# Editing a minibinder against a ParE-like toxin domain

The site on this ParE-like toxin domain-containing protein from the PVC group posed a mixed chemical problem. Its aromatic side chains lay among arginines and other charged residues, so a binder had to cover nonpolar surface while leaving the neighboring charges either paired or in water.

Target sequence: MKSRTRPSFWRAYDSLDPRTREAARRAYRLFADDPDHPSLRFKKLGGYEHLWSVRISEQYRAVGERSGEIVVWIWIGTHNDFDKLFG

Starting minibinder, 86 residues: QSKEEREAAQKEYIESILFQIEMVAADDEEEEGFSFKAELEEIMDKNPEKYGVLAELMNEVDFDAITSVEEKKAVVASLKTAVEAQ

The structures were predicted and every binding outcome was inferred from them, with nothing measured. Each trial edited the current lead, initially the starting design, and was compared with it. Edited positions always belong to the binder.

1. E12D/E29D shortened two acidic side chains. In helix 1, E12 lay against target P18 and R21 and formed salt bridges with target R21 and R25, while loop residue E29 paired with target R4. Predicted binding was essentially unchanged. The aspartates kept the salt bridges and only the packing against R21 was lost, suggesting some latitude in side-chain length.

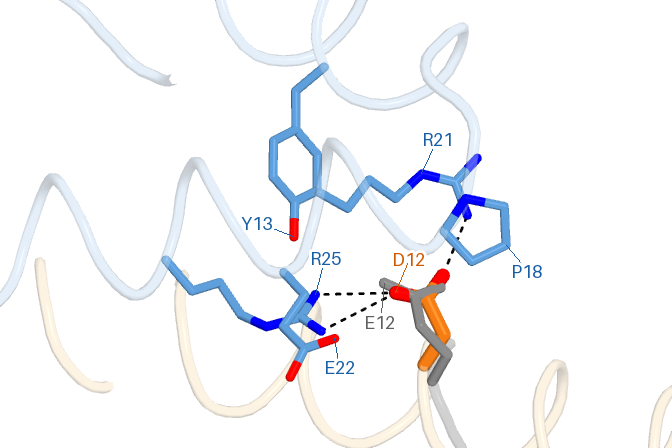
E12D near target P18, R21 and R25, with the old side chain gray, the new one orange and target residues blue. In every panel, a dashed line is a polar contact in that particular model; the discussion ignores those that don't recur across predictions.

2. D64E lengthened a loop residue that had no consistent contact with the target. The modelled interaction stayed about the same. The glutamate found no partner either, which probably explains the indifference.

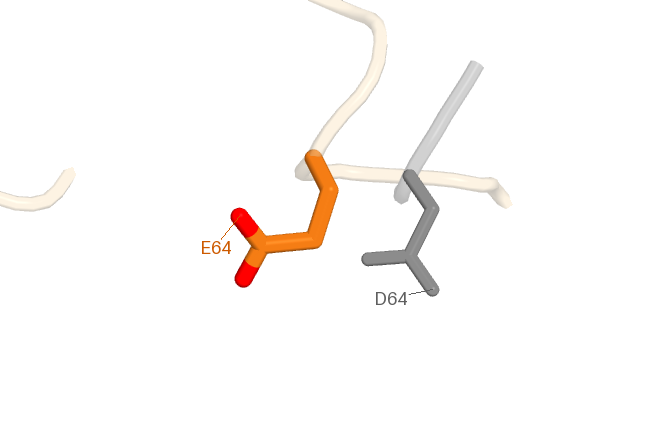
D64E, with no target residue near enough to be drawn.

3. F19G/E29D shortened the acid paired with target R4 and removed a helix 1 ring that sat among target W10, Y13, R25 and Y28. Predicted binding was greatly reduced, and the binder could no longer be placed reliably. Since E29D had been tolerated in trial 1, the likelier cause was the glycine, which offers no side chain for packing and tends to destabilize helices.

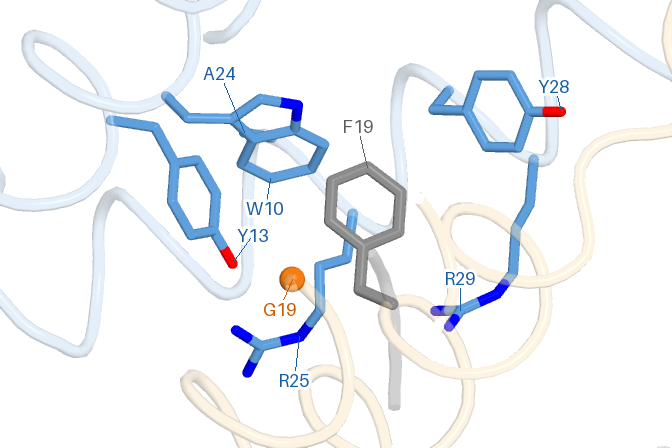
F19G laid onto the earlier pose, among target W10, Y13, R25 and Y28.

4. E12W/F19E put an indole in place of the acid bridging target R21 and R25, and an acid in place of the ring against target W10, Y13, R25 and Y28. The modelled interaction became much weaker. No trustworthy pose emerged. Losing salt bridges and pushing a charge among aromatic rings could both be costly, and this trial did not separate them.

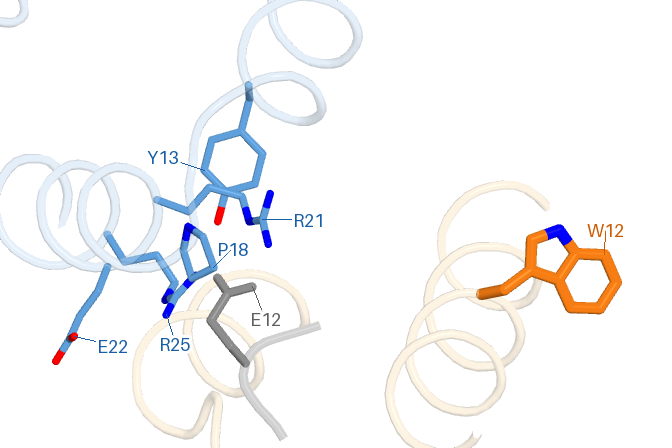
E12W laid onto the earlier pose, near target P18, R21 and R25.

5. E22F/E29D changed the helix 1 glutamate paired with target R29 and the loop glutamate paired with target R4. Predicted binding was reduced, and the binder's placement became uncertain. Removing the countercharge for R29 seemed the more plausible cause, given the earlier tolerance of E29D.

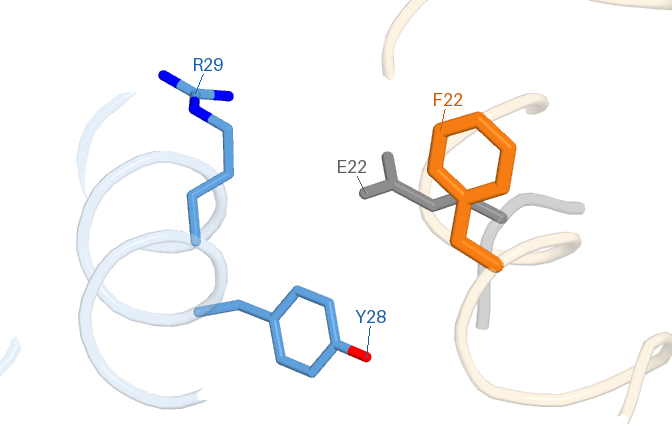
E22F beside target Y28 and R29.

6. F19L exchanged the ring contacting target W10, Y13, R25 and Y28 for a smaller, aliphatic side chain. The modelled interaction got weaker. Leucine still reached R25 and Y28 but no longer met W10 or Y13, so hydrophobicity alone was apparently insufficient here.

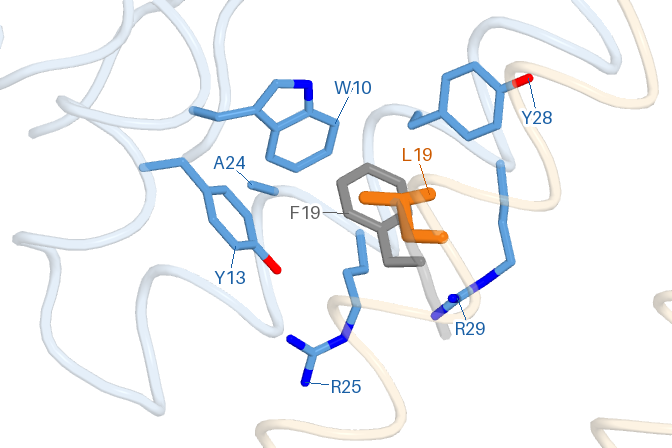
F19L among target W10, Y13, R25 and Y28.

7. E15D/F19W shortened a helix 1 acid that only grazed target R25 and enlarged the ring lying among the target's aromatics. Predicted binding held about level, and the edits were not kept. Tryptophan retained the phenylalanine's contacts and added target F9 and A24, while D15 settled against R25. Binder M23 also reached target S3 and R4, but binder E22 lost its salt bridge to target R29. The site seemed to have room for a larger aromatic, although the extra contacts brought no net gain.

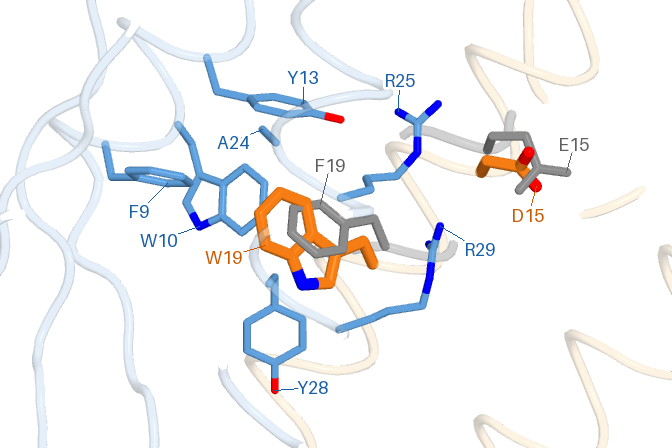
E15D/F19W with target F9, W10, Y13, A24, R25 and Y28.

8. S16E replaced a small helix 1 residue that rested against target Y13 and hydrogen-bonded to both it and target R25. Predicted binding was sharply reduced, with no dependable pose. An acid might look attractive near arginines, but glutamate was probably too long for this close approach and could not reproduce the hydroxyl's hydrogen bonds.

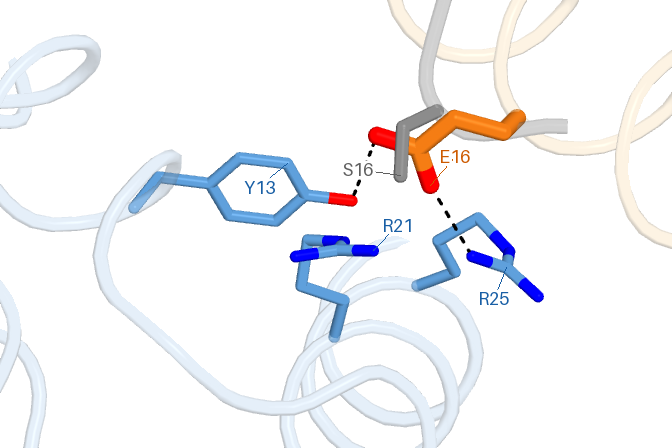
S16E near target Y13, R21 and R25.

9. Q20M swapped an amide for a thioether where helix 1 leaned on target W10. The modelled interaction weakened. Methionine touched the same tryptophan, so the contacts did not explain the loss.

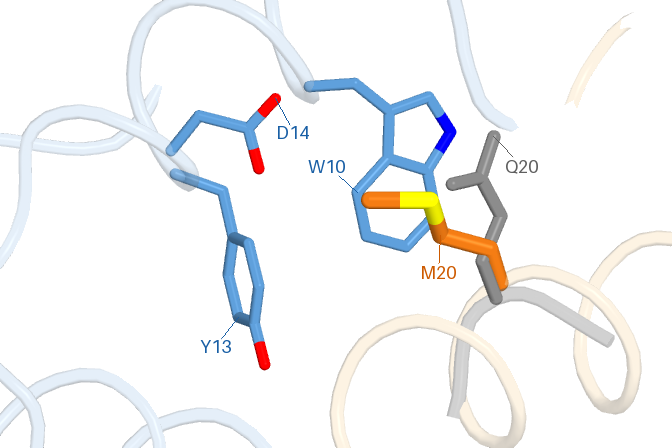
Q20M near target W10, Y13 and D14.

10. A25S added a hydroxyl late in helix 1, where alanine had no regular target partner. Predicted binding was improved, and this variant became the current lead. The serine hydrogen-bonded to target R4, plausibly securing that end of the helix. Elsewhere, binder E15 and F34 gained packing against target R25 and R4 respectively, and binder D27 took over from D28 in pairing with target K2. Binder K80 also no longer sat near the like charge of target R29.

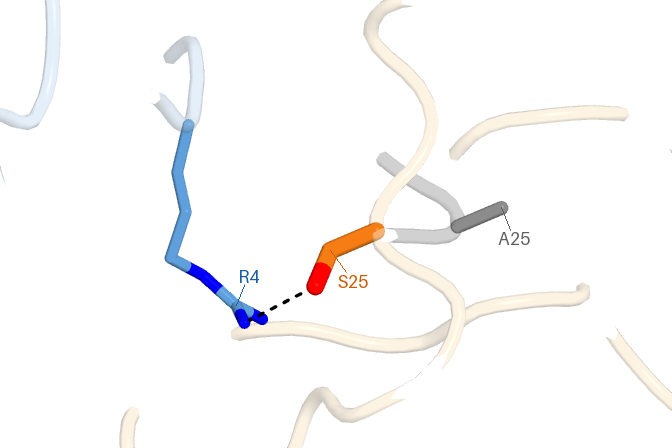
A25S beside target R4, with the old binder laid onto the new pose.

11. E15H/E22D altered the helix 1 acids that lay against target R25 and paired with target R29, respectively. The result was a much weaker modelled interaction. The binder adopted a different pose, with H15 against target W10 and D22 paired with R25. The original glutamates may have helped set the helix's position along the arginines, though neither edit was tested alone.

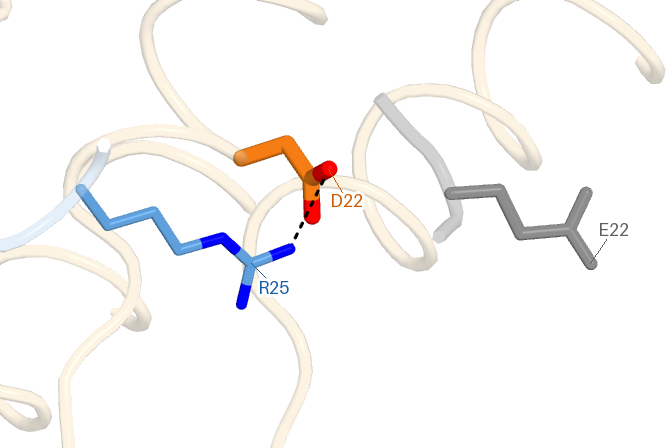
E22D beside target R25, with the old binder laid onto the new pose.

12. I14K/D64E changed a helix 1 residue and a loop residue, neither in steady contact with the target. Predicted binding was about the same, so the current lead stood. In a shifted pose, E64 lay against target R4 and R6 and formed a salt bridge with R4. Binder E22 met target Y28, and binder N59 hydrogen-bonded to target D14. These gains may have been offset by the loss of the binder's S25 and F34 contacts with R4 and its E15 packing against target R25.

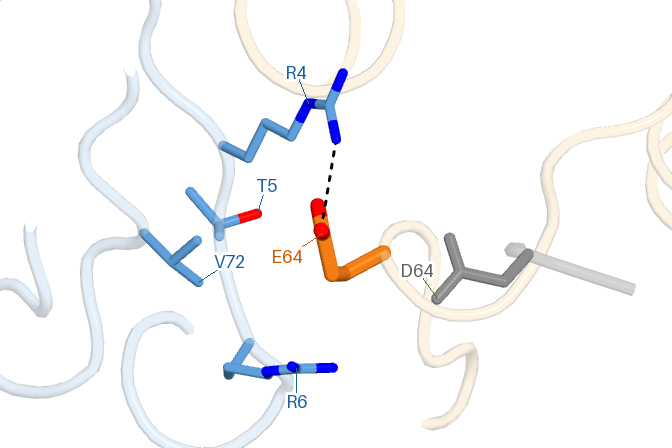
D64E near target R4, T5, R6 and V72, with the old binder laid onto the new pose.

13. G33Y/F34Y edited the loop after helix 1, where the backbone of G33 hydrogen-bonded to target R6 and F34 nestled against target R4, R6 and V72. The modelled interaction got far weaker. Neither tyrosine held a target contact, and binder S25 lost its bond to R4. The loop may have needed glycine's backbone freedom, or lacked room for the added bulk.

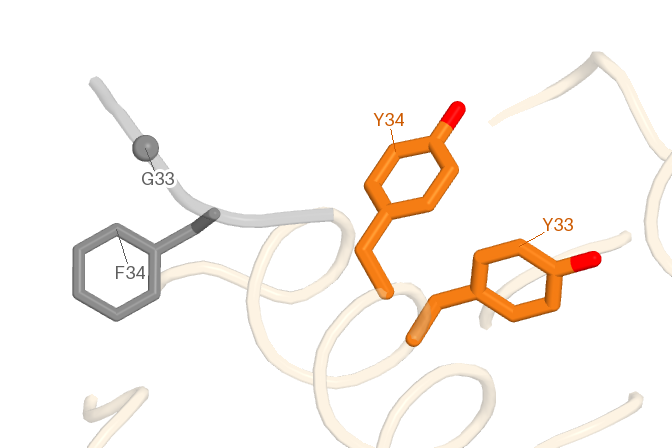
G33Y/F34Y, with the old binder laid onto the new pose and no target residue near enough to be drawn.

14. E15K reversed the charge of the helix 1 residue resting against target R25. Predicted binding was reduced. The lysine only brushed R25, consistent with repulsion, and the pose shifted. Binder E22 gained contact with target Y28, but the binder's S25 hydrogen bond, D27 salt bridge and F34 packing with target R4 were lost, and binder K37 came near the positive target R29.

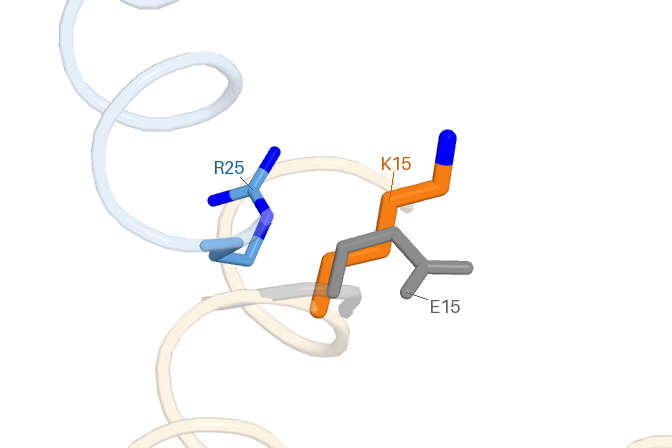
E15K beside target R25.

15. L18Y/M23A enlarged a helix 1 residue with no stable target contact and truncated the methionine lying against target T5, W10 and Y28. A large reduction in predicted binding followed, and the pose could not be assigned with confidence. Lost methionine packing was the simplest explanation, although the tyrosine could also have disturbed the binder's own fold.

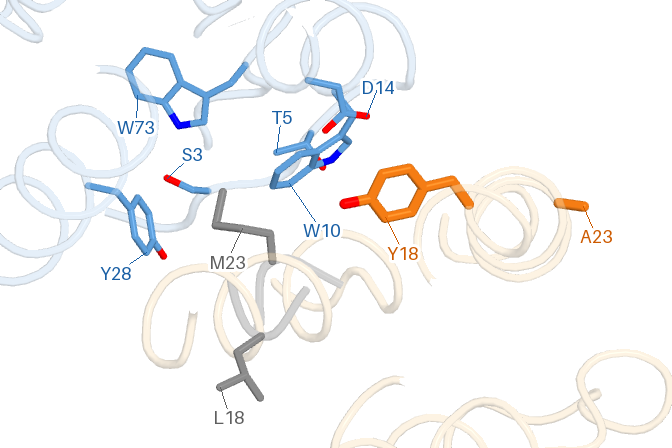
L18Y/M23A laid onto the earlier pose, with target T5, W10, Y28 and W73.

16. F19L, now in the design carrying S25, again replaced the ring among target W10, Y13, R25 and Y28. The modelled interaction became much weaker. This time leucine kept those partners, but the pose shifted. Binder E22 and M23 gained contact with target Y28 and W73 respectively, while binder E12 lost its packing against target R21 and binder S25 and F34 let go of target R4. Together with trial 6, this suggested that leucine could not fill the ring's place without giving up contacts somewhere.

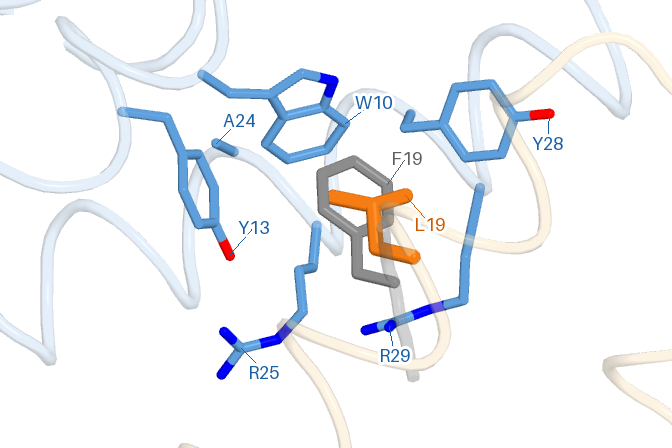
F19L with target W10, Y13, R25 and Y28.

17. Q20M/A55K changed the glutamine against target W10 and a helix 3 alanine that had no lasting target contact. Predicted binding was greatly improved, making this the current lead. M20 stayed against W10, while K55 formed a salt bridge with target D14, which also gained a hydrogen bond from binder N59. The pose shifted, bringing binder E22 against target Y28 and R29. The binder lost its E15 packing and S16 hydrogen bond with target R25, as well as the S25 bond to target R4. Since Q20M alone had been unfavorable in trial 9, the new salt bridge was an appealing explanation. However, A55K was never tried alone, and methionine may have suited the shifted pose.

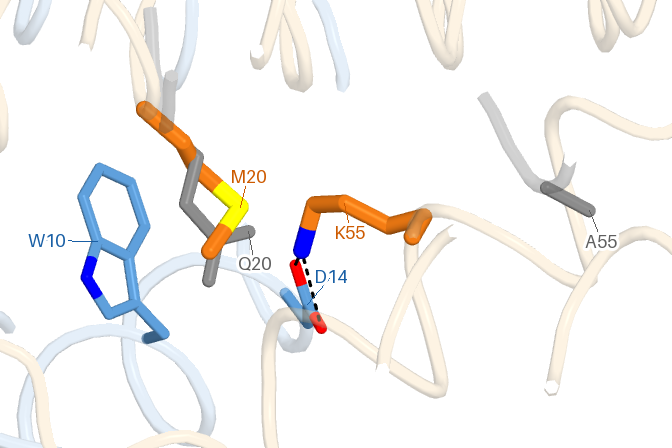
Q20M/A55K beside target W10 and D14.

The best design overall came from trial 17 and carried Q20M/A25S/A55K. Its modelled interaction was much stronger than that of the starting design, and its interface was predicted with confidence.

Final sequence: QSKEEREAAQKEYIESILFMIEMVSADDEEEEGFSFKAELEEIMDKNPEKYGVLKELMNEVDFDAITSVEEKKAVVASLKTAVEAQ

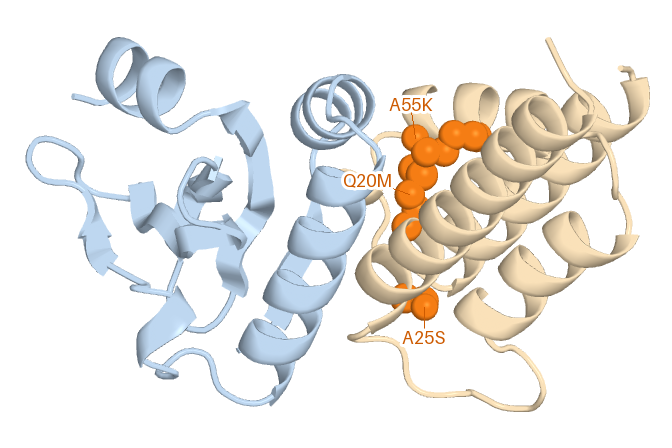
The final complex, with the target pale blue, the binder pale orange and the side chains of Q20M/A25S/A55K as orange spheres.

For this target, the predictions favored a helix with a nonpolar center and acidic flanks. Binder position 19 called for an aromatic ring among target W10, Y13, R25 and Y28, with phenylalanine sufficient and tryptophan tolerated alongside E15D. Around it, a small serine at 16 fitted against target Y13, and M23 covered target T5, W10, Y28 and W73. Methionine at 20 was favored only in the design that also had S25 and K55. Acids at binder positions 12, 15 and 22 matched target R21, R25 and R29.

Beyond that helix, the favored model placed binder K55 and N59 against target D14. It held target R4 through backbone hydrogen bonds from binder F63, D64 and I66 and a salt bridge from D64. Serine at 25 helped when introduced, although its bond to R4 did not persist. The predictions argued against leucine at 19, glutamate at 16 and lysine at 15. Less directly, because the edits came in pairs, they also discouraged glycine or an acid at 19, replacing E22, truncating M23 and putting tyrosines at 33 and 34.